The target was a MIP18 family-like domain-containing protein from the TACK group.

Target sequence: MPNFRCVGVGVNREEIKRKVIEALKEVYDPEIPVDVYNLGLVYDINVDDEGNVKVVLGATAPGCPVAYMIVAQAEEAIRRKVPEAKNVQVELDLYRPWDPRRITKEGREKLKALYGYDIVEEMIKRMGLDSDNQQGA

Starting nanobody, numbered sequentially along the chain: QVQLVESGGGLVQVGGSLRLSCVVSGSKFILGDMGWYRQAPGKRREMVADIIFSVLPSYAGSVKGRFTISRDNAKKTSYLQMNNVKPEDTGVYYCRLPEKGDYWGQGTQVTVSS

Structure prediction before any mutation:
């Protein structure tokens, strides 16, 4: 029995990443009742060979104090749902502007139900039309 | 009960600036869309500016580059900064919260004088 029991359960990076995604789906903006994953705010999830987890989050607006609260909530959710993770680090990337095209299909459906119209389509239009008009000013 | 109260209207000289405020009470949907509309004498009420998703404004062509809509979610307040005002900006300005119920304020008068 020792030869197939001697293969220790190694770090399963794919399973840890899956659990991290499920944890992030429980993290909601306190003002927008859609999770950060479906809002397209999760820019990167890295799991190394040792089970260390690094998550990079974006923000819908630069310098928003709520973004730092969401970072703390994401760390807490991952630690609770992924106890096998060794270190959990969630950081904020303010250099990449948030793009509503990153909103998932599920996120788009949730936002449509909340707002009563396809708000994601309207967001995309405003970002493109406003850029053209800003050049004319 | 949802209430919208505009303030900041008054007399302003052509080329001047004015800031309107709209305070929302009684609403639990803090990040609902918000808008500013105006009605000039003898005209229909028209959209001036709105803001969706808290951060994405849109403007009527006649005010683009001169007016700025913003909001402070903690204060449940929308602002309309009016710069370089023109005589055609004269009218009653209304804020709108188009969540279920479609709420409007009572309006604030802006009068642009030469």
């Amino acid at each position: 029995m020792p030869n197939f029991r001697c293969v220790g359960v190694g770090v399963n990076r794919e399973e840890i990443k899956r659990k991290v995604i499920e944890a992030l789906k429980e993290v909601y903006d306190p003002e927008i009742p859609v999770d950060v994953y479906n809002l397209g705010l999760v820019y990167d999830i890295n799991v190394d060979d040792e089970g260390n987890v690094k998550v990079v989050l974006g923000a819908t607006a630069p310098g928003c104090p709520v973004a730092y609260m969401i970072v703390a909530q994401a760390e807490e959710a991952i630690r609770r749902k992924v106890p096998e993770a060794k270190n959990v680090q969630v950081e904020l990337d303010l250099y990449r502007p948030w793009d509503p095209r990153r909103i998932t299909k599920e996120g788009r459906e949730k936002l449509k139900a909340l707002y009563g119209y396809d708000i994601v389509e309207e967001m995309i239009k405003r970002m493109g039309l406003d850029s053209d008009n800003q050049q004319g000013a | 009960q949802v209430q919208l109260v505009e303030s900041g209207g008054g007399l302003v000289q052509v080329g001047g600036s004015l800031r309107l405020s709209c305070v929302v009470s009684g609403s639990k949907f803090i990040l609902g869309d918000m808008g500013w509309y105006r009605q000039a004498p003898g005209k229909r009420r028209e959209m001036v500016a709105d803001i969706i998703f808290s951060v994405l404004p849109s403007y009527a062509g006649s005010v683009k580059g001169r007016f700025t809509i913003s909001r402070d979610n903690a204060k449940k307040t929308s602002y309309l900064q009016m710069n370089n005002v023109k005589p055609e900006d004269t009218g009653v300005y209304y804020c709108r919260l188009p969540e279920k119920g479609d709420y409007w304020g009572q309006g604030t008068q802006v009068t642009v004088s030469s």

All structures and binding outcomes here were computed, with no affinity measurements behind them.

## Candidate 1: Phe29Ile

Binder Phe29, in CDR1, had no steady target contact. Carrying Phe29Ile, the binder was predicted to attach less firmly. No reliable pose emerged, and the contacts did not explain why. The starting sequence remained the working design.

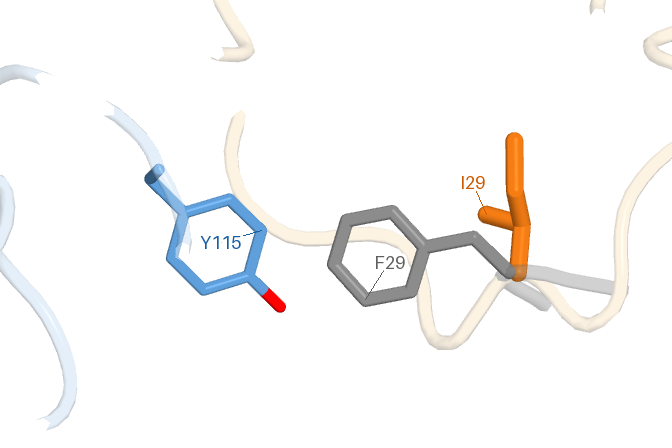
Phe29Ile near target Tyr115, with the old side chain gray, the new one orange and target residues blue. Throughout, dashed lines are the polar contacts of just the one model drawn; the discussion ignores those that don't recur across predictions.

## Candidate 2: Ser58Pro

Binder Ser58, in CDR2, rested against target Arg126. With Ser58Pro, predicted affinity worsened sharply. The complex could not be modelled with confidence. Proline restricts the backbone and removes its amide hydrogen, which may have distorted this stretch. Ser58 stayed.

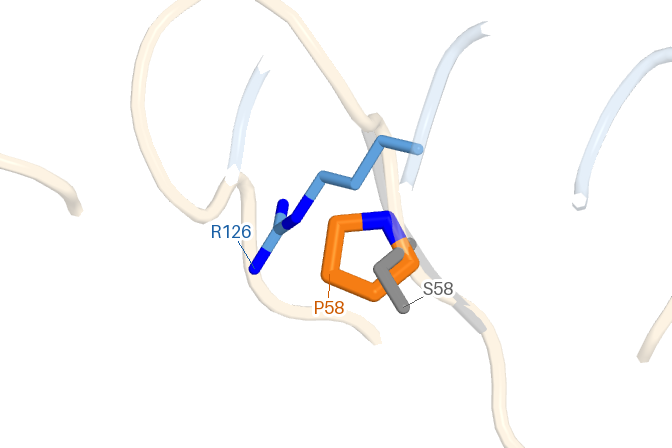
Ser58Pro, overlaid on the earlier design's pose, beside target Arg126.

## Candidate 3: Leu56Val

In CDR2, binder Leu56 touched target Met123 and Met127 and hydrogen-bonded through its backbone to Arg126. The Leu56Val variant's computed affinity increased, and it became the working design.

Valine lay against all three residues without that bond. Binder Asp33 gained a salt bridge to Arg126, while binder Phe53 and Glu99 reached target Tyr115, although Asp33 left Tyr115 and Phe53 left target Trp98. Removing leucine may have let the interface settle differently.

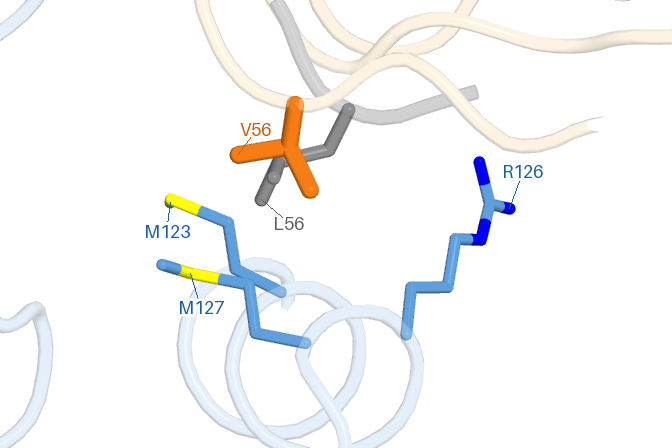
Leu56Val with target Met123, Arg126 and Met127.

## Candidate 4: Asp33Glu + Phe53Leu

Binder Asp33, in CDR1, paired with target Arg126, while Phe53, in CDR2, nestled among target Ile32, Pro33, Tyr115, Ile119 and Met123. These mutations left a weaker predicted binder and were dropped.

Glu33 kept the salt bridge, but Leu53 missed Pro33, and binder Glu99 and Lys100 lost contacts with Tyr115. Leucine probably filled the hydrophobic patch less completely, though neither mutation was tested alone.

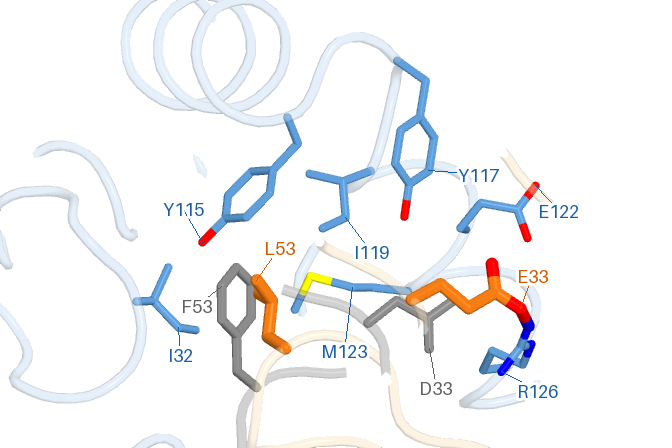
Asp33Glu + Phe53Leu with target residues including Ile32, Tyr115, Ile119, Met123 and Arg126.

## Candidate 5: Asp33Glu + Glu99Gly

Binder Asp33 bridged to target Arg126, and Glu99, in CDR3, leaned on target Tyr115. Carrying both mutations, the binder was expected to hold more firmly, and it became the working design.

Glu33 retained the bridge and added a hydrogen bond to target Tyr117, while Gly99 only grazed the two tyrosines. Glutamate's longer reach, extra room at 99, or both may have helped.

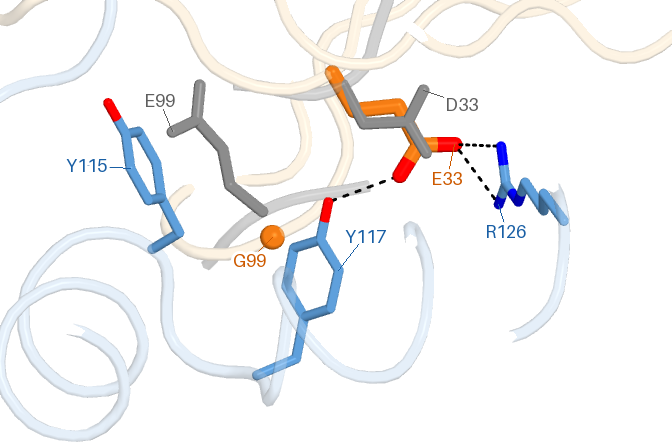
Asp33Glu + Glu99Gly with target Tyr115, Tyr117 and Arg126.

## Candidate 6: Ile30Ser + Gly99Gln

Binder Ile30, in CDR1, touched target Pro33 and made a backbone hydrogen bond to Tyr115, which binder Gly99 merely brushed. With these mutations, predicted affinity was roughly maintained, so neither was kept.

Ser30 preserved that bond and added one to the backbone of target Glu31, which binder Phe53 now touched. Gln99 lay against Tyr115, but binder Lys100 no longer did. Gains and losses may have cancelled.

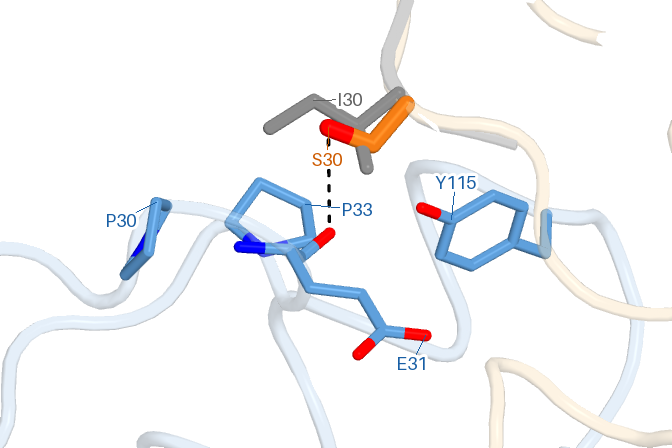
Ile30Ser with target Pro30, Glu31, Pro33 and Tyr115.

## Candidate 7: Phe53Leu + Gly99Ile

Binder Phe53 filled the target's hydrophobic patch, and Gly99 skimmed target Tyr115 and Tyr117. This variant's computed affinity fell far below the working design's, and it was discarded.

No dependable pose was found. Leu53 had allowed one in candidate 4, so branched isoleucine at 99, or the combination, may have been the obstacle.

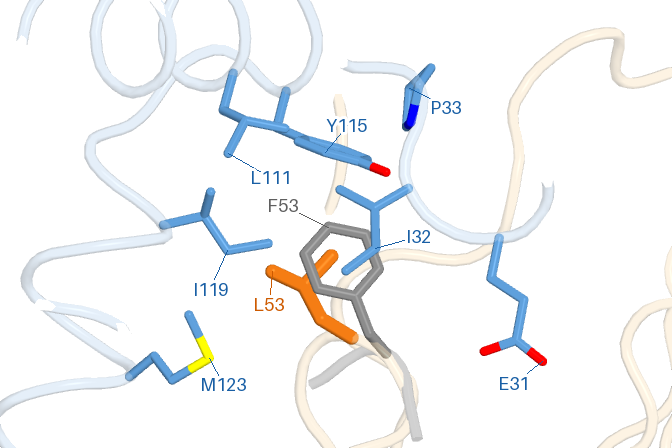
Phe53Leu with target residues including Ile32, Tyr115, Ile119 and Met123.

## Candidate 8: Ile30Leu + Phe53Tyr

Binder Ile30 and Phe53 both contacted target Pro33 and Tyr115. The two mutations gave a weaker predicted binder and were set aside.

Leu30 lost the backbone bond and scarcely reached Tyr115. Tyr53 hydrogen-bonded to Tyr115 and touched target Glu31, but neither new residue met Pro33, and binder Lys100 stopped leaning on Tyr115. The added hydroxyl apparently could not offset these losses.

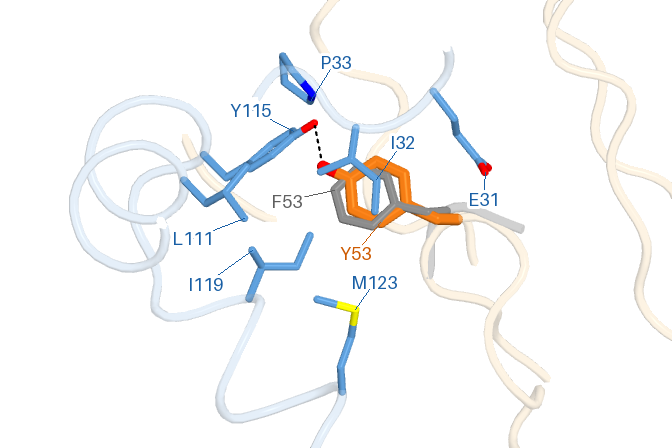
Phe53Tyr with target residues including Glu31, Ile32, Pro33 and Tyr115.

## Candidate 9: Ile30Arg

Binder Ile30 sat against target Pro33, with its backbone bonded to Tyr115. Carrying Ile30Arg, the binder was predicted to attach about as firmly, so the working design stood.

Arg30 kept both contacts, hydrogen-bonded to the backbones of target Asp29 and Pro30, and touched Glu31, as did binder Phe53. Arginine suits an acidic loop, but the cost of immobilizing and desolvating it may have offset the new bonds.

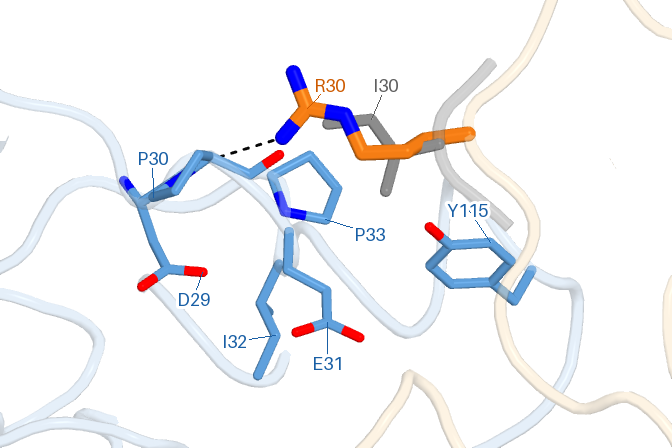
Ile30Arg with the target loop from Asp29 to Pro33, and Tyr115.

## Candidate 10: Val55Thr

Binder Val55, in CDR2, contacted target Thr60 and Trp98. With Val55Thr, modelled affinity was essentially maintained, and valine was retained. The similarly shaped but more polar threonine only grazed target Trp98 and Met123, suggesting that close packing here contributed little.

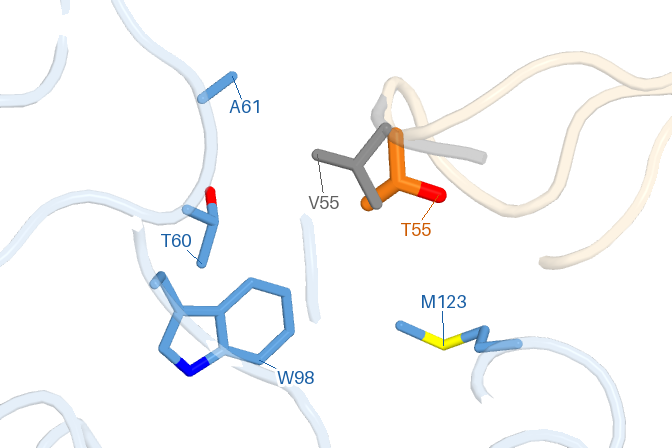
Val55Thr with target Thr60, Ala61, Trp98 and Met123.

## Candidate 11: Ile52Thr + Phe53Met

Binder Ile52, in CDR2, lay along target Ile119, Glu122, Met123 and Arg126, next to Phe53 in the hydrophobic patch. This variant's predicted affinity decreased steeply, and it was dropped.

The model gave no trustworthy pose. A smaller polar residue at 52 and a flexible chain replacing the ring at 53 probably eroded the interface's core, though their shares could not be separated.

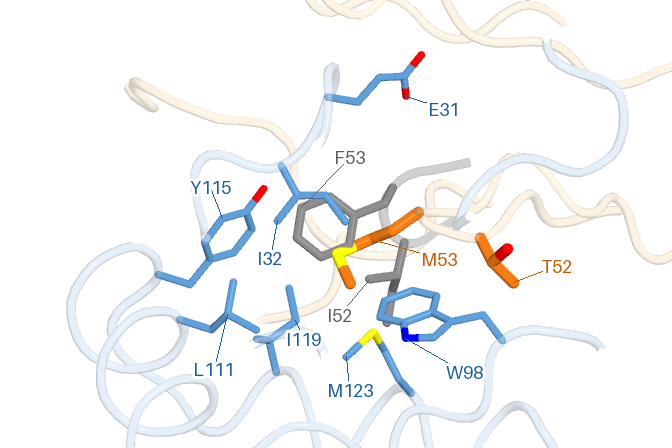
Ile52Thr + Phe53Met with target residues including Ile32, Tyr115, Ile119 and Met123.

## Candidate 12: Gly99Ser + Lys100Gly

Binder Gly99 made only glancing contacts, but neighbouring Lys100 hydrogen-bonded to the backbones of target Ala113 and Tyr115 and rested on Tyr115 and Gly116. These mutations left the binder weaker in the prediction and were not kept.

Ser99 just brushed target Tyr117, and Gly100 had no lasting contact. Losing lysine's hold on the helix end was the likely, though not isolated, cause.

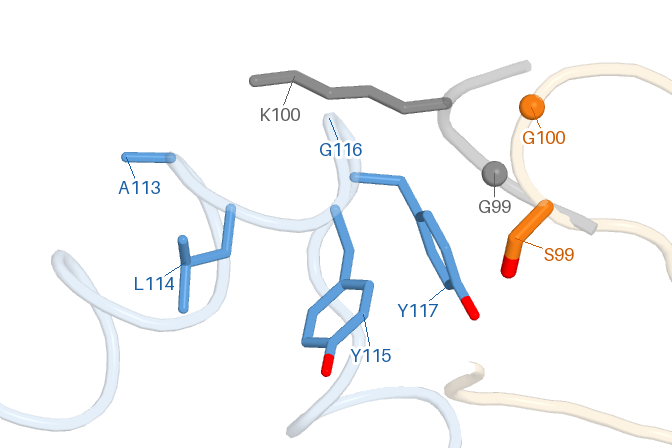
Gly99Ser + Lys100Gly with target Ala113 through Tyr117.

## Candidate 13: Gly32Met

Binder Gly32, in CDR1, lightly touched target Tyr115 and Ile119. Carrying Gly32Met, the binder was expected to attach far less firmly, so glycine stayed. No convincing pose resulted. There may have been no room for methionine, or the loop may have needed glycine's backbone freedom.

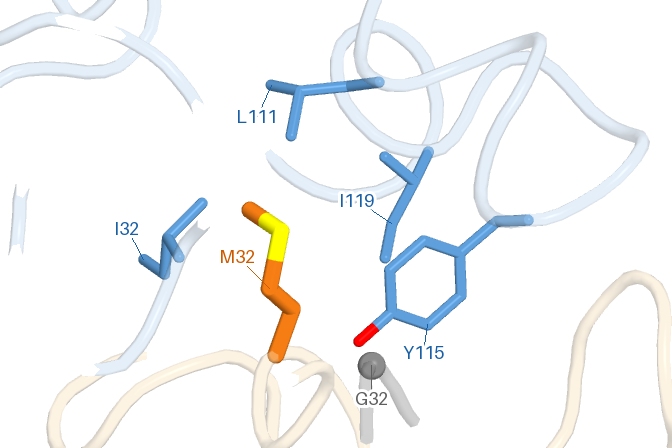
Gly32Met with target Ile32, Leu111, Tyr115 and Ile119.

## Candidate 14: Val56Glu

Binder Val56 rested on target Met123, Arg126 and Met127. With Val56Glu, predicted affinity was about unchanged, and the working design was retained.

Glu56 made no persistent contact. Binder Asp50 gained packing against Arg126, while Lys100 lost its packing against target Tyr115. This tolerance suggested that candidate 3 owed more to removing leucine than to valine's own contacts.

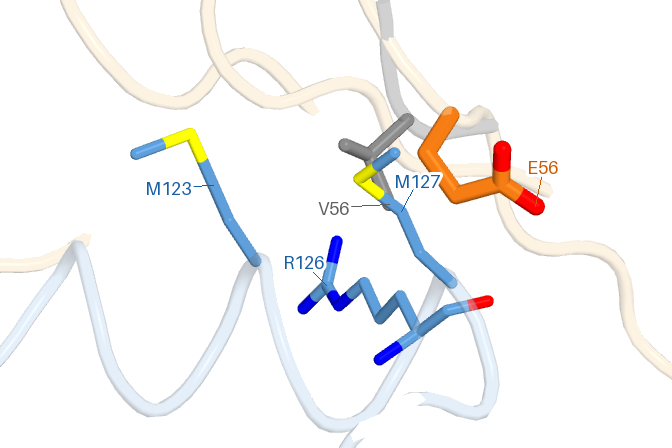
Val56Glu with target Met123, Arg126 and Met127.

## Candidate 15: Ile30Arg + Pro57Ile

Binder Ile30 contacted target Pro33 and Tyr115, whereas Pro57, in CDR2, had no steady partner. This variant's computed affinity increased, and it became the working design.

Arg30 hydrogen-bonded to the backbones of target Asp29, Pro30 and Glu31 and kept its bond to Tyr115. Ile57 stayed off the target, but binder Phe53 gained Glu31 and Val55 gained Met123, while Lys100 lost its packing on Tyr115. Since Ile30Arg alone had made little difference, replacing proline probably helped indirectly, perhaps by relaxing CDR2.

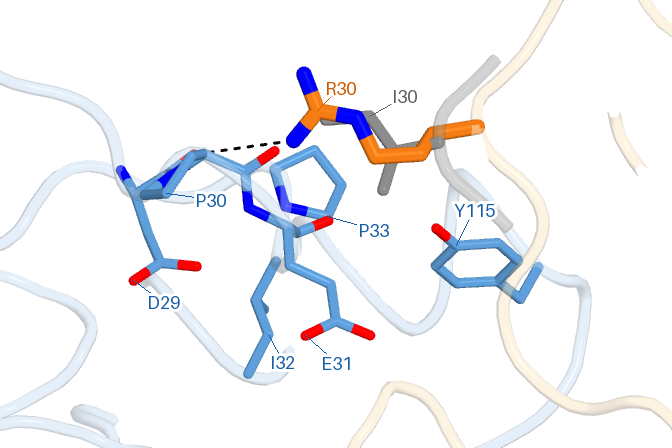
Ile30Arg with target Asp29, Pro30, Glu31, Ile32, Pro33 and Tyr115.

## The design and its target

The best design carried Ile30Arg + Asp33Glu + Leu56Val + Pro57Ile + Glu99Gly. It had a confidently modelled interface and was predicted to bind far better than the start.

Final sequence: QVQLVESGGGLVQVGGSLRLSCVVSGSKFRLGEMGWYRQAPGKRREMVADIIFSVVISYAGSVKGRFTISRDNAKKTSYLQMNNVKPEDTGVYYCRLPGKGDYWGQGTQVTVSS

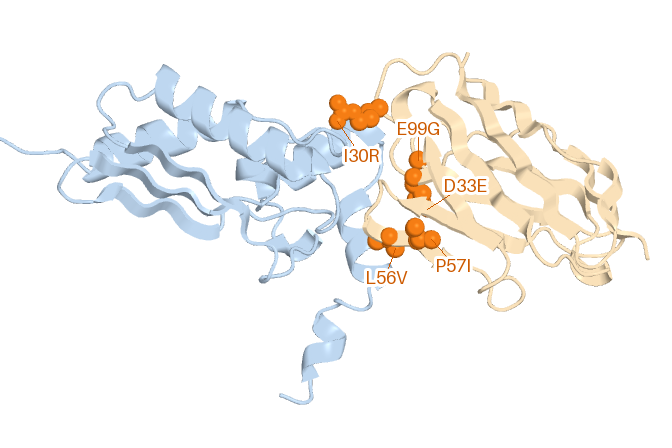
The final complex, with the target pale blue, the binder pale orange and the side chains that differ from the start as orange spheres.

The predictions favored a hydrophobic centre, with binder Ile52 and the Phe53 ring covering target Ile32, Pro33, Tyr115, Ile119 and Met123. Around it, they favored acidic binder residues at 33 and 50 facing target Arg126, with Glu33 also reaching Tyr117. Binder Lys100 held the target backbone at Ala113 and Tyr115, and Phe29 ultimately lay against Leu114 and Tyr115. Arg30, which bonded to the target's acidic loop, brought a gain only alongside Ile57.

Binder positions 55 and 56 tolerated polar residues, and glycine suited 32 and 99. The predictions argued against proline at 58, methionine at 32 and isoleucine at 29. Every candidate that replaced Ile52, Phe53 or Lys100 also fared worse, although each carried a second mutation.